# Mutating a nanobody against a bacterial HTH-like domain

A glutamate on one of the target's helices stood out at this site, with several nanobody side chains gathered around it. The target was a bacterial HTH-like domain-containing protein. All structures and binding effects here were computed, not measured.

Target: MINAKTLQAIRTAIDSAPRNAYVAELHLQIVKYANELQPLSGKAFCEALGISQAYGTEFTKMLKIAPRLRLAGMDQTRI

Starting nanobody: EVQLVESGGGVVQPGGSLRLSCVASRIISDIIFIAWYRQTPGNQRDWLATIFSGDGKTYADSVKGRFTVSRDNAKNTVYLQMNSLRPEDTALYYCRDFQYDYWGQGTLVTVSS

Predicted complex (target, then binder):
Amino acid sequence: MINAKTLQAIRTAIDSAPRNAYVAELHLQIVKYANELQPLSGKAFCEALGISQAYGTEFTKMLKIAPRLRLAGMDQTRI
Amino acid sequence: EVQLVESGGGVVQPGGSLRLSCVASRIISDIIFIAWYRQTPGNQRDWLATIFSGDGKTYADSVKGRFTVSRDNAKNTVYLQMNSLRPEDTALYYCRDFQYDYWGQGTLVTVSS
């Protein structure tokens, strides 16, 4: 089960990003919400957000990175 | 728990139109992430369109310009308006709620002369 407010927050953040920072913002959002996003495949994530399927690989990469960033002290509430 | 029921499928001639409905058993809030898919025998379900909060909408390239997704929160319903139908649009059509990862049971659309 995924919180719809989380999907909305991600959608809002990427819609507000400058074109040259779109992918950077997408990466940050996936890292920020990684714990909640674990049930989704990359395909399902892209379909839910209505973004290119090419970002399915980026989703998987960011989910793998996020736990180590949190252990290193990243505060997900400030990103 | 949310249950989803699709309806509105049927037989239609090429060039025709149908409107499918996806009725949720619970009140659809202003914040939704619901999508339409279709499936032919022996194939994976193909994503068609997603409607999300703020009435944002995205479409697969294969249906852009012909299909439109919309919602009516008072009826707890999401719609798929299908225009200019072609024989290759023949499929079982599903809606999916990403919040609860629920699927409907599907409604059959047949486009045939």

Numbering runs sequentially along each chain, without an antibody scheme. That glutamate, E47, formed a salt bridge with the binder's R96 and hydrogen bonds with its Y37 and T50. Each mutant was built on the best design so far, called the reference.

## T to L at position 58

In CDR2, T58 rested against target G50. Scoring the leucine mutant suggested much poorer binding. It had no reliable pose, perhaps because leucine was too bulky beside that loop.

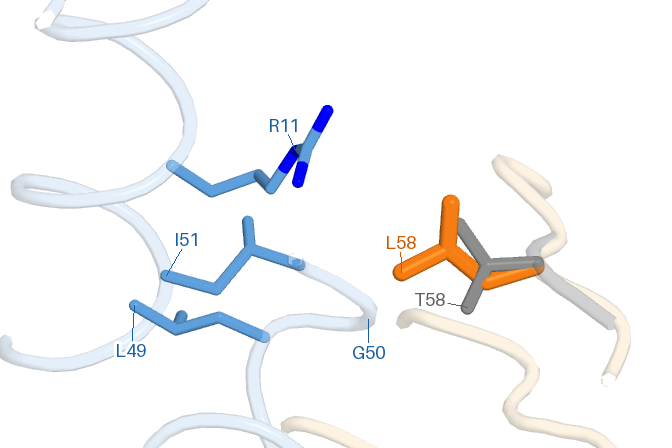
T to L at position 58, overlaid on the earlier pose near target R11, L49 and G50, with the old side chain gray, the new one orange and the target blue. In every panel, a dashed line is a polar contact in that particular model; the text counts only contacts that most of the models share.

## T to S at position 58, Q to V at position 99

T58 touched target G50, while Q99 in CDR3 shared a backbone hydrogen bond with target I2. Against the reference, predicted binding was judged better, and both mutations were kept. S58 added a hydrogen bond to the G50 backbone, and V99 retained the I2 bond while packing against target A4. Either could have supplied the gain.

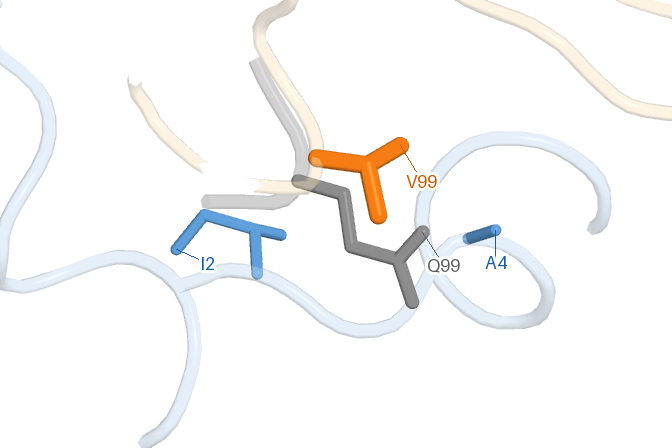
Q to V at position 99, with target I2 and A4.

## G to R at position 56

G56 in CDR2 had no stable target contact. The computed verdict on arginine was strongly unfavorable. No convincing pose emerged, possibly because the loop needed glycine's flexibility or small size.

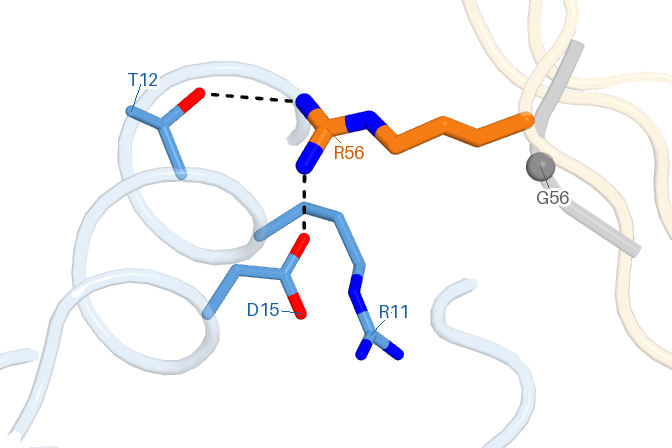
G to R at position 56, with target R11, T12 and D15.

## I to E at position 32

I32 in CDR1 made no consistent contact with the target. Scoring this mutant suggested better binding, and it became the reference. E32 packed against target A4, which binder I31 released. Binder W47 picked up contact with target G50 and a hydrogen bond to the E47 backbone, while binder F52 reached target L49. With no salt bridge from E32, the benefit may have come from a reseated interface.

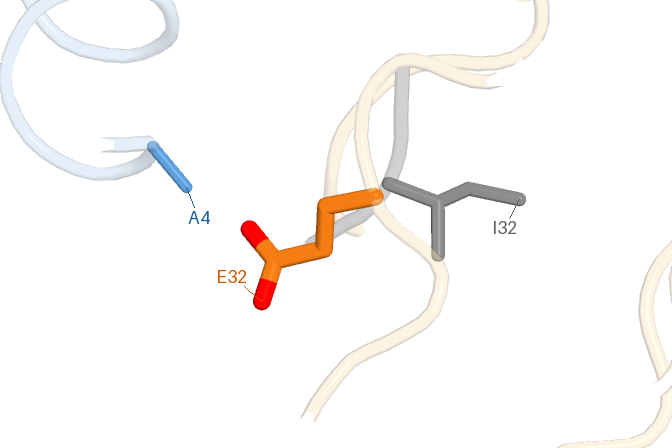
I to E at position 32, with target A4.

## S to E at position 53, G to R at position 56

S53 in CDR2 touched target Q8 and held it through a backbone hydrogen bond, whereas G56 had no steady partner. Modelled binding was judged far worse. E53 still touched Q8 but lost the bond. R56 formed a salt bridge with target D15 yet sat close to target R11, where repulsion may have offset it. The contact of E32 with A4 and the hydrogen bond from W47 also disappeared.

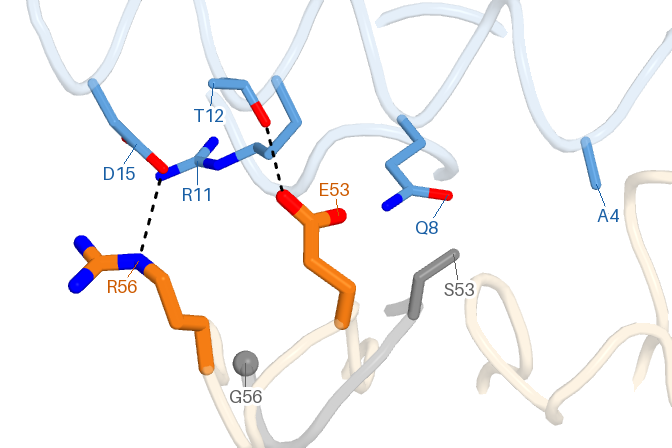
S to E at position 53 and G to R at position 56, with target Q8, R11 and D15.

## G to R at position 56

G56, still without a lasting contact, was mutated alone in the reference carrying E32. The predicted verdict was heavily unfavorable. The pose was uncertain, and arginine evidently needed no help from E53 to cause a loss.

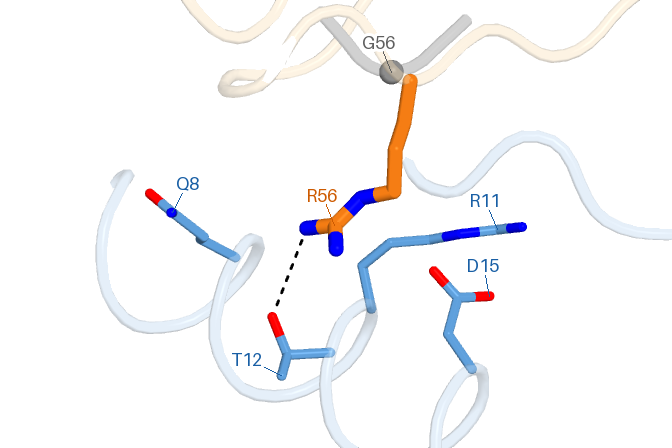
G to R at position 56, with target Q8, R11 and D15.

## T to I at position 50, V to F at position 99

Binder T50 hydrogen-bonded to the target's E47 backbone and touched A48, while V99 contacted target I2 and A4. Scoring the pair suggested much poorer binding. There was no dependable pose. Isoleucine lacks threonine's hydroxyl and phenylalanine may have crowded A4, but the effects could not be separated.

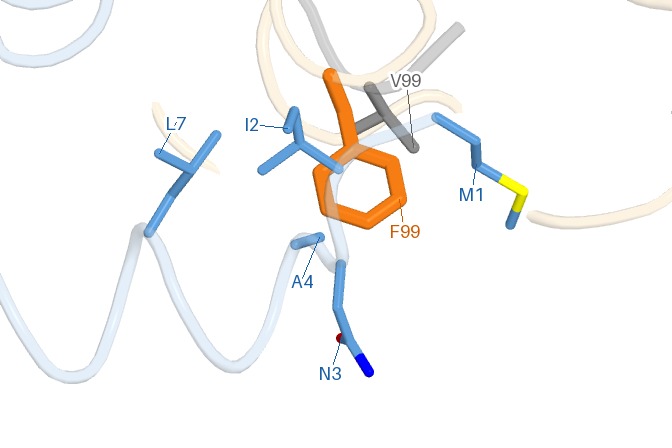
V to F at position 99, overlaid on the earlier pose near target I2, A4 and L7.

## F to L at position 98

F98 in CDR3 lay against target A44, E47 and A48. Predicted binding was judged far worse than the reference's. The mutant found no clear pose. Alanines leave a shallow helix surface, which a flat ring probably covered better than leucine could.

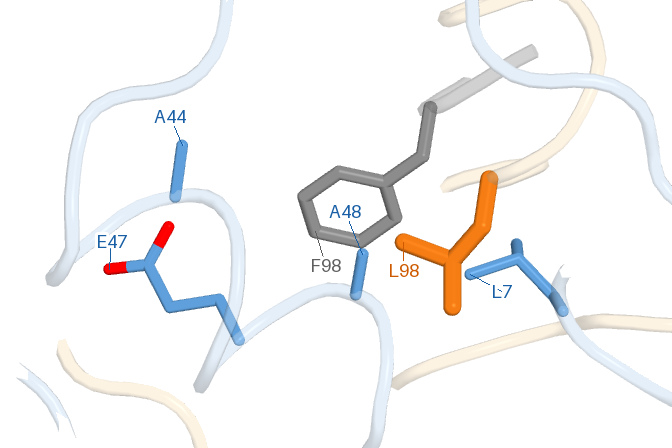
F to L at position 98, with target A44, E47 and A48.

## F to T at position 33, Y to V at position 100

F33 in CDR1 packed against target L7 and Q8, and Y100 in CDR3 against target M1. The computed verdict was strongly unfavorable. No trustworthy pose remained. Losing two rings likely reduced the buried surface, though neither mutation could be singled out.

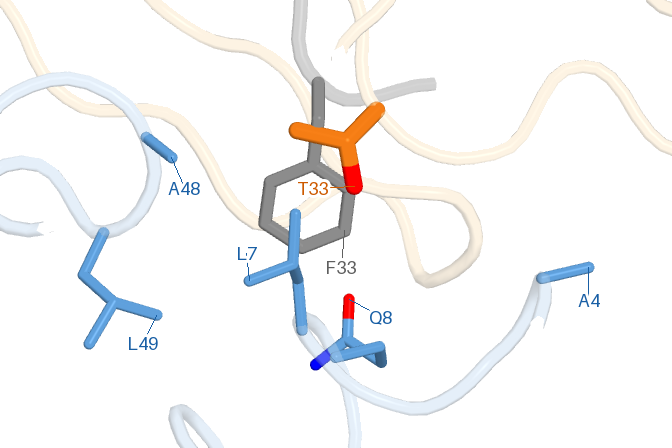
F to T at position 33, with target L7, Q8 and A48.

## F to L at position 33

This mutant changed only F33, the ring spanning target L7 and Q8. Scoring suggested much poorer binding. L33 kept L7 but lost Q8. Binder F52 gained contact with both, while S53 lost its packing and hydrogen bond to Q8. The ring therefore seemed to help position CDR2 too.

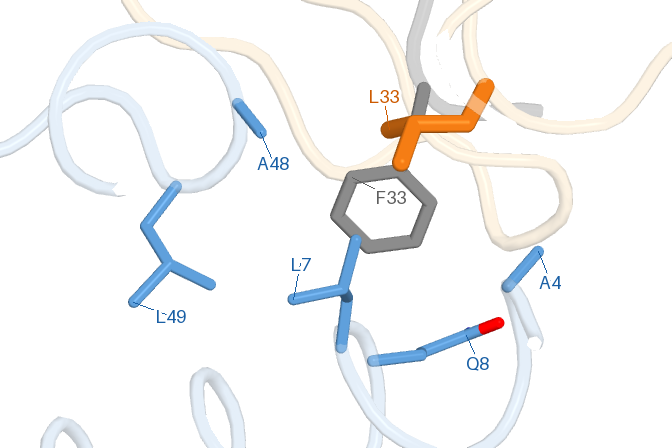
F to L at position 33, with target L7, Q8 and L49.

## S to L at position 58

S58 touched target G50 and hydrogen-bonded to its backbone. Modelled binding was judged far worse with leucine. The pose was unreliable, as when leucine replaced threonine, suggesting that this spot needed a small hydroxyl side chain.

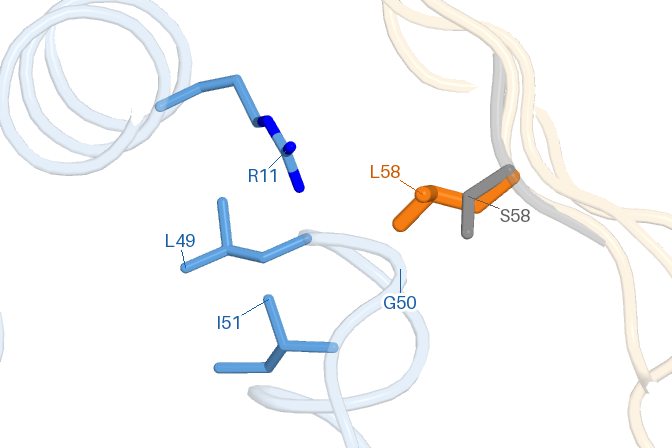
S to L at position 58, overlaid on the earlier pose near target L49, G50 and I51.

## G to N at position 54

G54 in CDR2 had no steady partner on the target. The predicted verdict was favorable, and asparagine was carried forward. N54 packed against target Q8 and formed a backbone hydrogen bond with it, probably reinforcing the hold of neighboring S53. Asparagine also tolerates many of the turn conformations that glycine adopts.

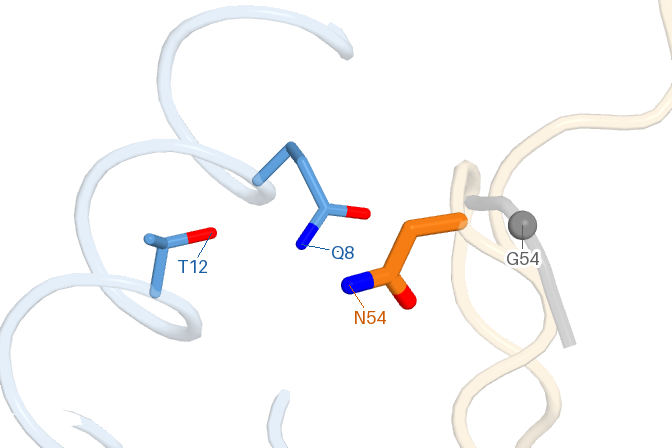
G to N at position 54, with target Q8 and T12.

## F to L at position 33

F33 still covered target L7 and Q8 in the reference carrying N54. Scoring leucine here suggested much poorer binding. As before, L33 touched only L7, F52 gained L7 and Q8, and S53 let go of Q8. A new hydrogen bond from binder S58 to target R11 apparently could not compensate.

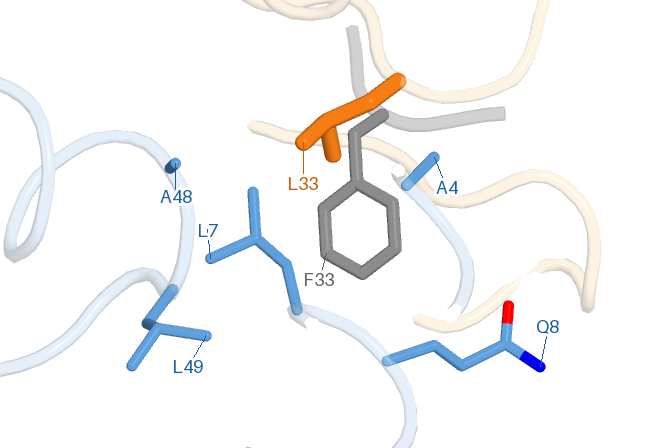
F to L at position 33, with target A4, L7 and Q8.

## I to D at position 28, S to L at position 58

I28 in CDR1 had no stable target contact, while S58 was bonded to target G50. Computed binding was judged far worse. No credible pose was found. Leucine had done this alone, so the effect of D28 stayed unknown.

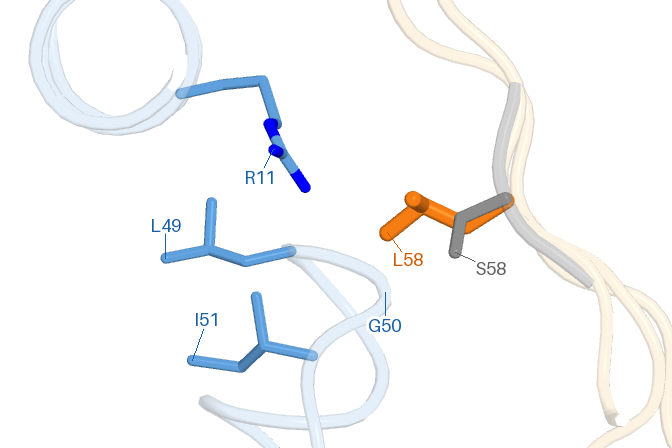
S to L at position 58, overlaid on the earlier pose near target R11 and G50.

## G to R at position 56

G56 still made no lasting contact, even with N54 nearby. The predicted verdict was sharply unfavorable. The mutant again lacked a settled pose, consistent with either a strained loop or repulsion from target R11.

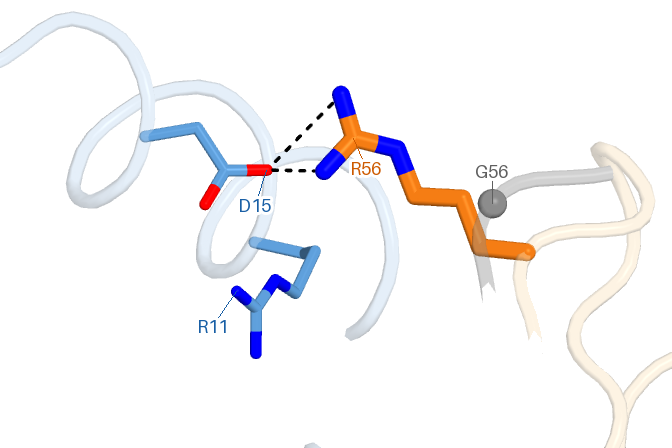
G to R at position 56, with target R11 and D15.

## S to E at position 53, S to L at position 58

These serines hydrogen-bonded to target Q8 and G50, respectively. Scoring the double mutant suggested much poorer binding. It gave no reliable pose, which L58 alone could have explained.

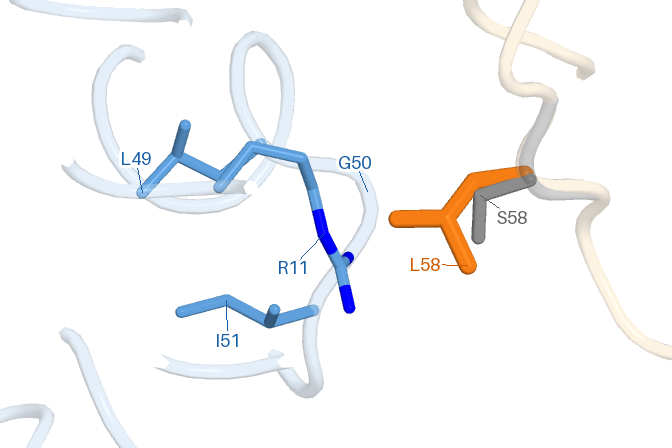
S to L at position 58, overlaid on the earlier pose near target G50 and I51.

## F to L at position 33, S to L at position 58

F33 lay on target L7 and Q8, and S58 on target G50. Predicted binding was judged far worse. The complex could not be placed with confidence, and neither leucine, each costly alone, appeared to rescue the other.

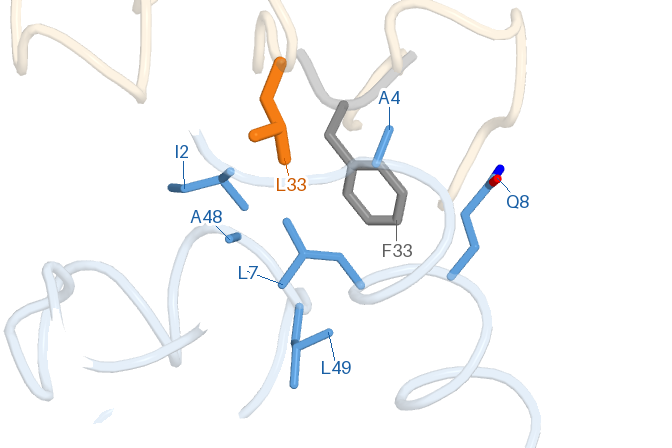
F to L at position 33, with target L7, Q8 and A48.

## I to D at position 28, S to E at position 53

I28 had no regular partner, whereas S53 packed and hydrogen-bonded against target Q8. The computed verdict was strongly unfavorable. No firm pose emerged. E53 may have disturbed the Q8 bond, but neither mutation was ever tested alone.

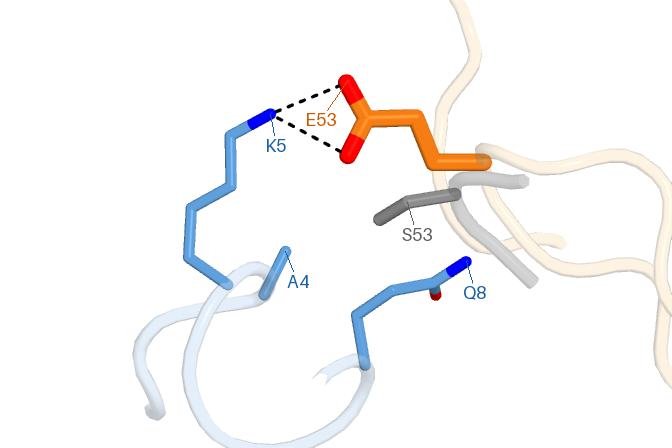
S to E at position 53, with target A4, K5 and Q8.

## What this target wants from a binder

The best design carried I to E at position 32, G to N at position 54, T to S at position 58 and Q to V at position 99. It was predicted to bind far better than the start, with a confidently modelled interface.

Final nanobody: EVQLVESGGGVVQPGGSLRLSCVASRIISDIEFIAWYRQTPGNQRDWLATIFSNDGKSYADSVKGRFTVSRDNAKNTVYLQMNSLRPEDTALYYCRDFVYDYWGQGTLVTVSS

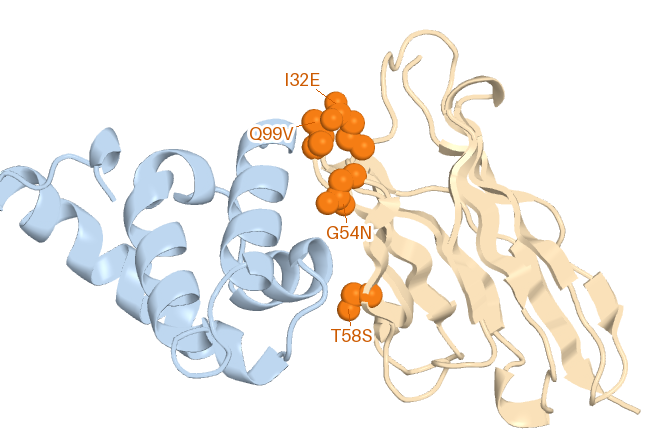
The final complex, with the target pale blue, the binder pale orange and the changed side chains as orange spheres.

The predictions favored aromatic rings at binder positions 33 and 98, covering target L7 and Q8 on one helix and E47 and A48 on another. They also favored E32 beside target A4, N54 joining S53 at Q8, and, as a pair, small polar S58 at G50 and compact V99 at I2 and A4.

Around target E47, the best model retained a positive charge from binder R96 and hydrogen bonds from Y37, W47 and T50. Binder F52 covered R11 and L49, and Y100 covered M1, although none of these six positions was tested alone.

The predictions argued against leucine at positions 33, 58 and 98, and against arginine in place of G56. More tentatively, they discouraged glutamate at position 53, which appeared only alongside other mutations.